The site on this bacterial cytochrome c (from the family of mono- and diheme variants) poses a mixed chemical problem. Its loops and helices place aromatic and other nonpolar side chains beside charged groups and backbone that can form hydrogen bonds. A binder must cover the greasy parts without stranding the polar ones. Every structure and outcome here is computed, and none is measured.

Target sequence: MSRRCLIVLAGVLATSASTAQVPSPLDPATVEAGRAIYGENCVACHGERGQGAENWRQPDENGNLPPPPHDASGHAWRHPDAVLYHMVLDGWRDPFNKMEDLTMPPFEGVLEPREIRAVLIYVKTLWTPEQRAAQAEESRDRPFPDEAHTPVGHGRP

The starting design, a 66-residue minibinder and the first lead: MEEEKKEYRKMIKKILKKFKKNFPYQPIDDDEILEKAMEIFEENGGDPEKAMKAFREVFQDYYMEI

Predicted structure:
Amino acid sequence: MSRRCLIVLAGVLATSASTAQVPSPLDPATVEAGRAIYGENCVACHGERGQGAENWRQPDENGNLPPPPHDASGHAWRHPDAVLYHMVLDGWRDPFNKMEDLTMPPFEGVLEPREIRAVLIYVKTLWTPEQRAAQAEESRDRPFPDEAHTPVGHGRP
Amino acid sequence: MEEEKKEYRKMIKKILKKFKKNFPYQPIDDDEILEKAMEIFEENGGDPEKAMKAFREVFQDYYMEI
Repeated sequence: MSRRCLIVLAGVLATSASTAQVPSPLDPATVEAGRAIYGENCVACHGERGQGAENWRQPDENGNLPPPPHDASGHAWRHPDAVLYHMVLDGWRDPFNKMEDLTMPPFEGVLEPREIRAVLIYVKTLWTPEQRAAQAEESRDRPFPDEAHTPVGHGRP
Repeated sequence: MEEEKKEYRKMIKKILKKFKKNFPYQPIDDDEILEKAMEIFEENGGDPEKAMKAFREVFQDYYMEI
């Protein structure tokens, strides 16, 4: 009697821990590494809390938009992992601007693939649970590239 | 009105082509976005400059992040 009840309770607890309402857990070590990378590489433009530039919706005198928020007040959470990864890797150029300049600089050659993933994992901690869940759903078919999961110093091309 | 509408549609198509060139990793539905852009044109009384400004604000909300 008691052993069958324990088995049932254990099974229920295991299934409850994997409910679909909760976004996949973010690895704490990756978040920690991402936080450090964010502080060194992103904060100067995107703010200590990822709040972006003041008046970020307003083009400057050259028609360029200031750095947008990375937190819940922006739109970063609307993009799947693959898209966010390539925005950081390749940089960004405004299609309304006639100039060839990138407004978000490329981090290719500055950050390793796994570091780009780490900083983006940290950015996810700035979103609401609902935003994280929606973004995770968008990312199922559009994940980080395989090389972003490669341990340091191993999978060198 | 019809000539300005045609030129506005052309400019939207050029912007979408440039967007896809600048960032091929973000898929877009050209027809859906163009339909929205033409709705904005009518909402602004067929004024192409007002419509383009309004379209940029909508496009920023959906596609311009980071």

Each step edits the current lead and is compared with it.

## Step 1: R56→A

Q: Say we engineer R56→A into the binder. Is the prediction a gain, a loss or no real change in binding?

A: A predicted loss. From helix 3, binder R56 forms a salt bridge with target D94, hydrogen-bonds to the G63 backbone and lies against F96. Alanine has neither the charge nor the reach for this, which probably explains why the variant finds no reliable pose.

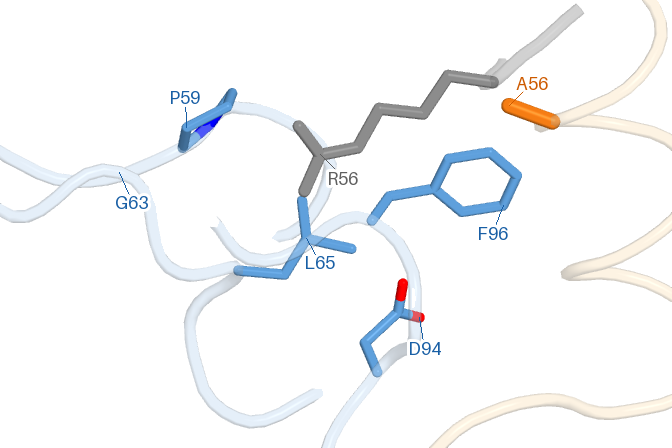
R56→A near target G63, D94 and F96, with the old side chain gray, the new one orange and target residues blue. The close-ups each come from a single predicted structure, whose polar contacts are dashed; the discussion ignores those that don't recur across predictions.

## Step 2: P27→R

Q: Is P27→R expected to hurt or help binding?

A: Neither. Binder loop residue P27 rests on target R142, and arginine keeps that contact while bringing like charges close. Elsewhere, binder Y25 picks up target V83 and binder F23 lets go of target H86. These shifts may roughly balance, and the lead keeps proline.

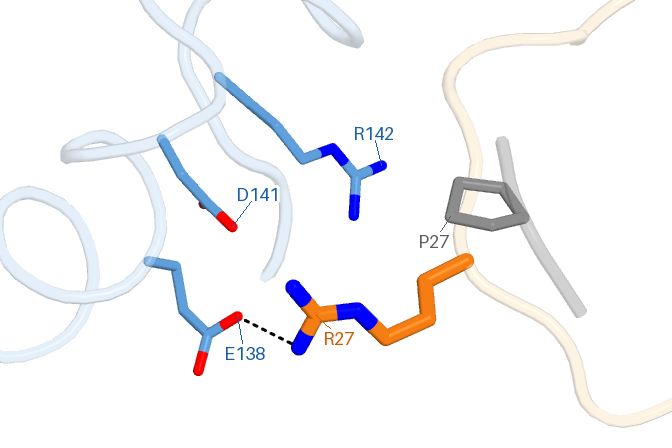
P27→R beside target E138, D141 and R142.

## Step 3: K18→L/R56→W

Q: Claim: K18→L/R56→W is predicted to bind better than the current lead. Agree or disagree?

A: Disagree; predicted binding is worse. Binder K18, in helix 1, ordinarily touches target P95 and hydrogen-bonds to the N97 backbone. Leucine cannot make that bond, nor can tryptophan pair with target D94. No dependable pose emerges, and either edit could be responsible.

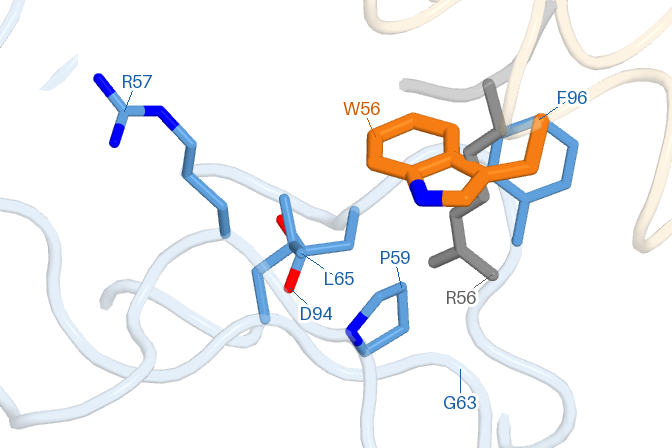
R56→W among target G63, L65, D94 and F96.

## Step 4: Y25→L/R56→D

Q: What is the computed binding verdict on Y25→L/R56→D?

A: Unfavorable: weaker predicted binding. In the lead, binder loop residue Y25 leans on target H86, and its backbone bonds to R142. Leucine removes the ring, while aspartate at 56 would face the like charge of target D94. The pose becomes uncertain, and the two effects cannot be separated.

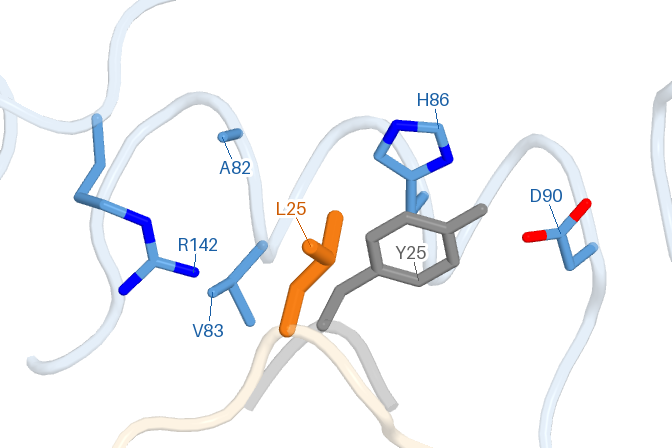
Y25→L, laid onto the earlier design's pose, near target V83, H86 and R142.

## Step 5: N22→D/R56→W

Q: Does the modelled N22→D/R56→W variant hold the target as well as before?

A: No, it is predicted to hold less well. Binder N22, in helix 1, touches target R93, so aspartate might seem a natural partner, yet the variant has no convincing pose. Losing binder R56 is a plausible cause, given step 1, but neither edit is isolated here.

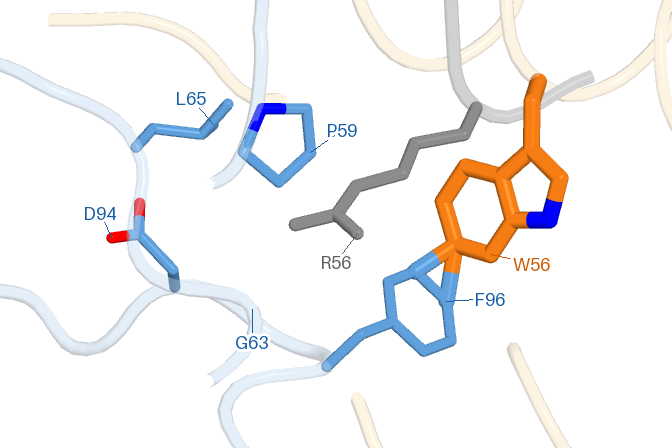
R56→W near target P59, G63, D94 and F96.

## Step 6: K18→F

Q: Suppose we introduce K18→F alone. Gain, loss or no real change in predicted binding?

A: Loss. Binder lysine offers a flexible chain to target P95 and a charged tip to the N97 backbone. A rigid, nonpolar ring may suit this partly polar spot poorly, although the variant's position is too uncertain to show how.

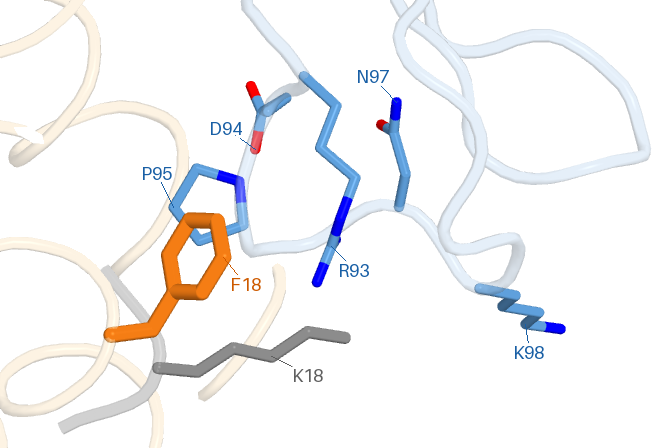
K18→F beside target P95, N97 and K98.

## Step 7: Y25→E

Q: Say whether Y25→E hurts or helps modelled binding.

A: It hurts. Glutamate could in principle attract target R142, but it gives up the ring that lies against target H86, and no trustworthy pose results. As leucine also appeared in a weaker variant, the position may prefer an aromatic side chain.

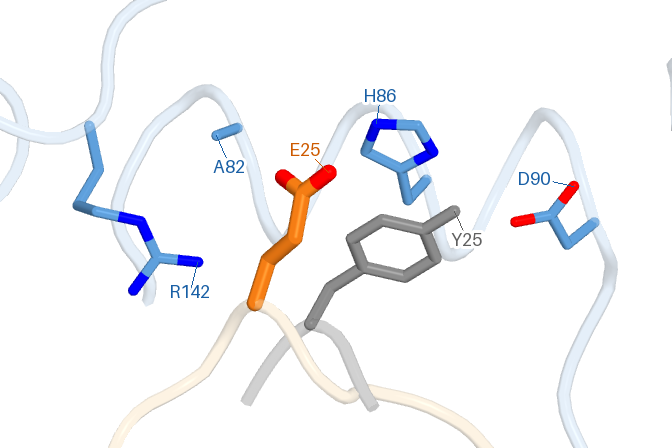
Y25→E near target H86, D90 and R142.

## Step 8: N22→G/Q26→E

Q: Claim: N22→G/Q26→E beats the current lead in predicted binding. Agree or disagree?

A: Disagree; it is about equal. Glycine at binder position 22 loses the contact with target R93. In the binder's loop, Q26 only grazes target H79 and V83, whereas glutamate hydrogen-bonds to the first and packs against the second. The changes may cancel, and neither is kept.

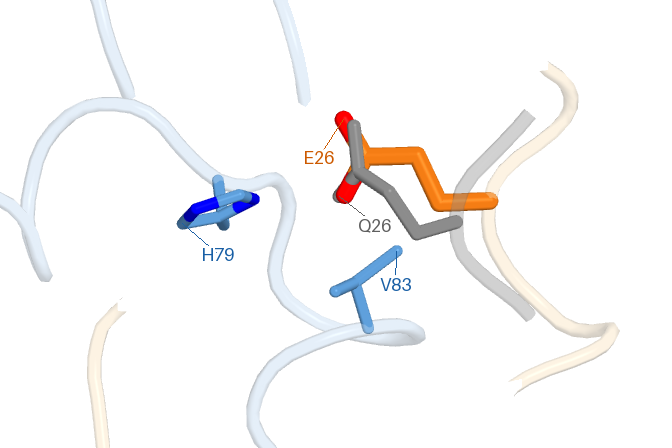
Q26→E with target H79 and V83.

## Step 9: I66→A

Q: How does the binding prediction judge I66→A?

A: Indifferent: no real change. The binder's last residue, I66, sits against target M87 and M104, while alanine makes no lasting contact. This terminal packing seems dispensable in the starting design, though the lead retains isoleucine.

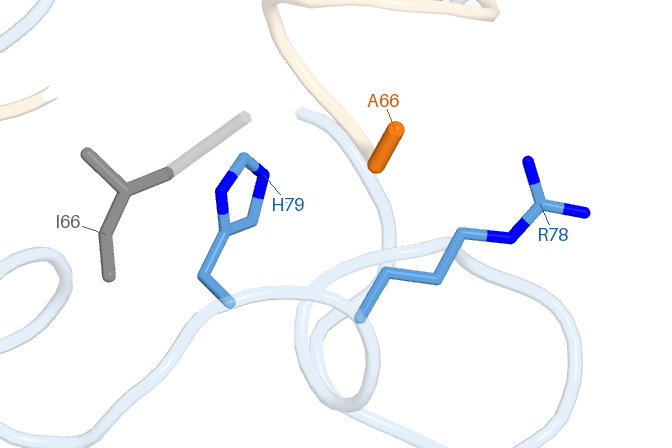
I66→A near target R78 and H79, with the old binder laid onto the new pose.

## Step 10: K18→W

Q: Is the K18→W variant expected to grip the target as well as before?

A: No, less well. Tryptophan replaces the lysine that reaches target P95 and N97, and the model cannot place the binder with confidence. Together with phenylalanine, this suggests that bulky rings are unwelcome here.

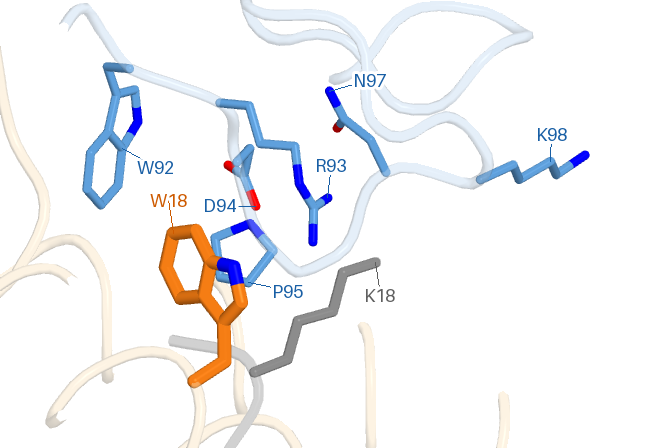
K18→W beside target W92, P95 and N97.

## Step 11: N22→Y

Q: Say we build in N22→Y. Gain, loss or no real change in computed binding?

A: Gain. Tyrosine keeps asparagine's contact with target R93 and adds a hydrogen bond to target E100, probably because its longer side chain carries a hydroxyl within reach. The improvement comes even though binder K18 loses its bond to target N97 and binder F23 leaves target V83 and H86. This variant becomes the current lead.

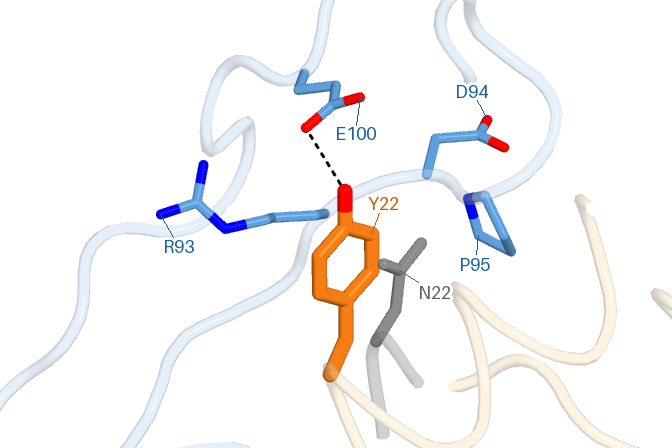
N22→Y with target R93, P95 and E100.

## Step 12: K18→R

Q: Does K18→R hurt or help predicted binding?

A: Neither. Arginine lies against target P95 as lysine does and adds a hydrogen bond to its backbone. A long, flexible, positive side chain seems to be what suits this position, more than any particular bond. Lysine stays.

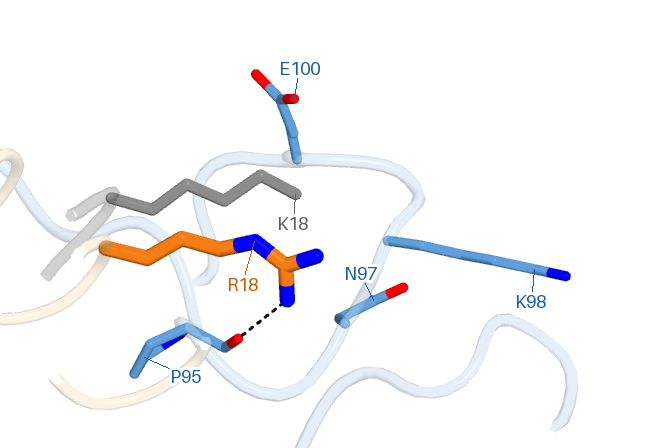
K18→R near target P95, N97 and E100.

## Step 13: R56→E

Q: Claim: R56→E is a better modelled binder than the current lead. Agree or disagree?

A: Disagree; predicted binding is far worse. Binder R56 now packs against target P59 as well as F96, and still engages D94 and the G63 backbone. Glutamate cannot donate that hydrogen bond and would likely repel target D94. No credible pose remains.

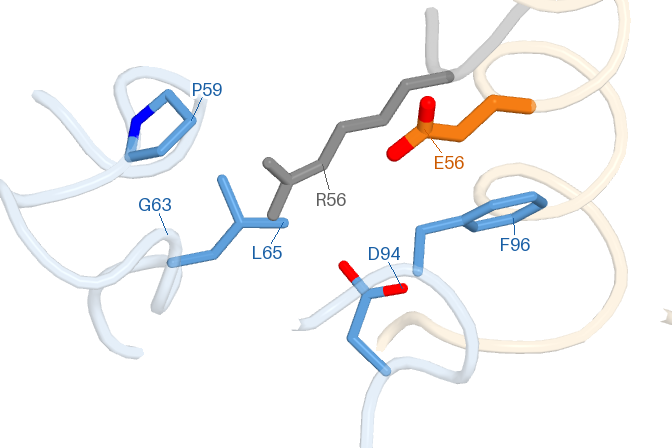
R56→E among target P59, G63, D94 and F96.

## Step 14: F23→N/M64→G

Q: What is the predicted verdict on F23→N/M64→G?

A: Favorable: stronger predicted binding. Both are binder loop positions. Asparagine keeps phenylalanine's contact with target W92, while glycine gives up methionine's packing on target L65 and W92 and bonds to H79 through its backbone. Binder K18 regains its bond to target N97, binder R56 reaches target L65, and binder Q60 meets target H75.

Smaller side chains may let the binder settle differently, but neither edit can be credited alone. Both pass into the lead.

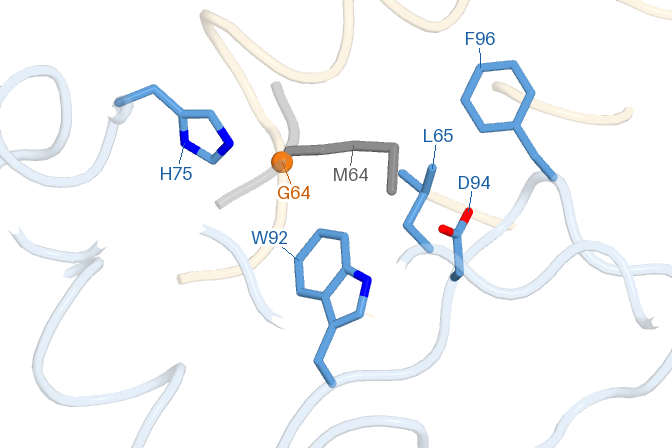
M64→G near target L65, H75 and W92.

## Step 15: Q60→M

Q: With Q60→M, is the binder predicted to hold on as well as before?

A: Yes, and even better. In helix 3, binder Q60 touches target W56, L65 and H75. Methionine instead packs against target L65, W92 and F96, a greasy cluster that plausibly prefers it to a polar amide. The backbone bond to target H75 survives, and binder E65 gains one too. The edit is carried forward.

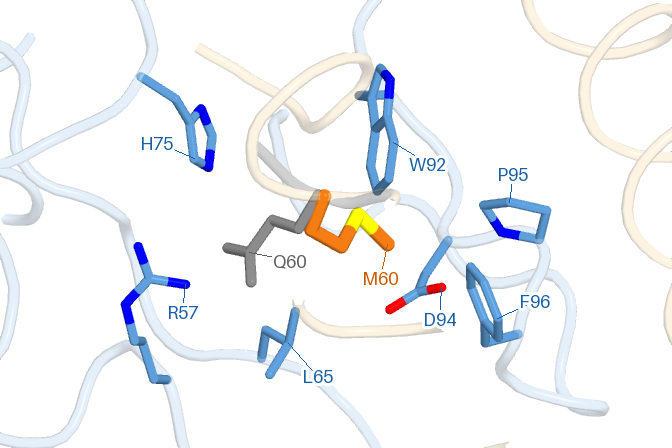
Q60→M among target L65, H75, W92 and F96.

## Step 16: F19→Q

Q: Say we engineer in F19→Q. Gain, loss or no real change in expected binding?

A: Gain. In helix 1, either side chain touches target P95, so the local contact does not explain the result. Elsewhere, binder N23 bonds to the target's R93 backbone, and binder Y25 packs against target M87 and bonds to the G91 backbone. Binder K18 loses its bonds to target P95 and N97. Removing the ring may help the loop seat itself, and this variant becomes the lead.

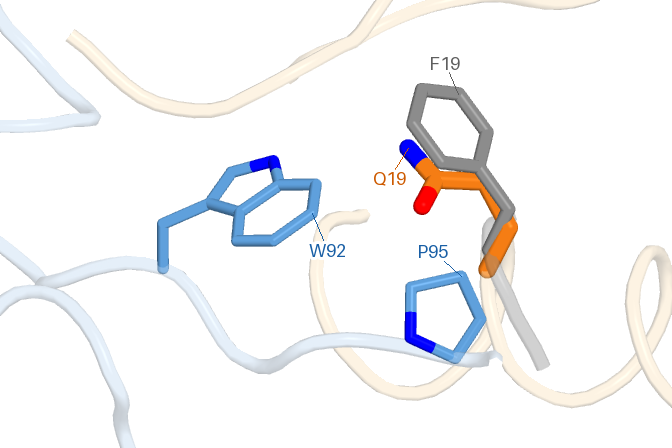
F19→Q beside target W92 and P95.

## What this target wants

The best design carries F19→Q/N22→Y/F23→N/Q60→M/M64→G. It is predicted to bind far better than the starting design, with a confidently modelled interface.

Final sequence: MEEEKKEYRKMIKKILKKQKKYNPYQPIDDDEILEKAMEIFEENGGDPEKAMKAFREVFMDYYGEI

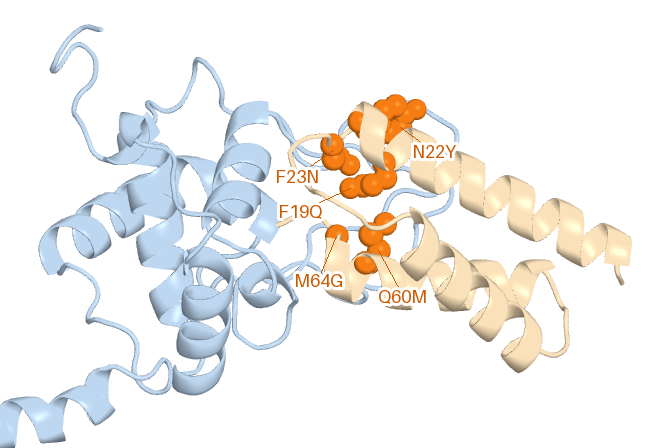
The final complex, with the target pale blue, the binder pale orange and side chains that differ from the start as orange spheres.

Above all, the predictions favor arginine at binder position 56, where it pairs with target D94 and bonds to the G63 backbone. Every variant replacing it fares worse. Around it, binder I15, M52, F55, F59 and M60 cover target F96 with nonpolar side chains, and methionine outdoes glutamine at 60.

Along the binder's first helix and following loop, the predictions favor lysine or arginine at 18, glutamine over phenylalanine at 19, tyrosine at 22 to reach target E100, and keeping tyrosine at 25. Asparagine at 23 and glycine at 64 are supported only as a pair. Positions 26, 27 and 66 appear more forgiving, though they were tested only on the starting design and I66 packs more extensively in the final one.

The computed results argue against bulky rings at binder position 18, glutamate at 25, and any loss of the arginine at 56, especially a reversal of its charge beside target D94.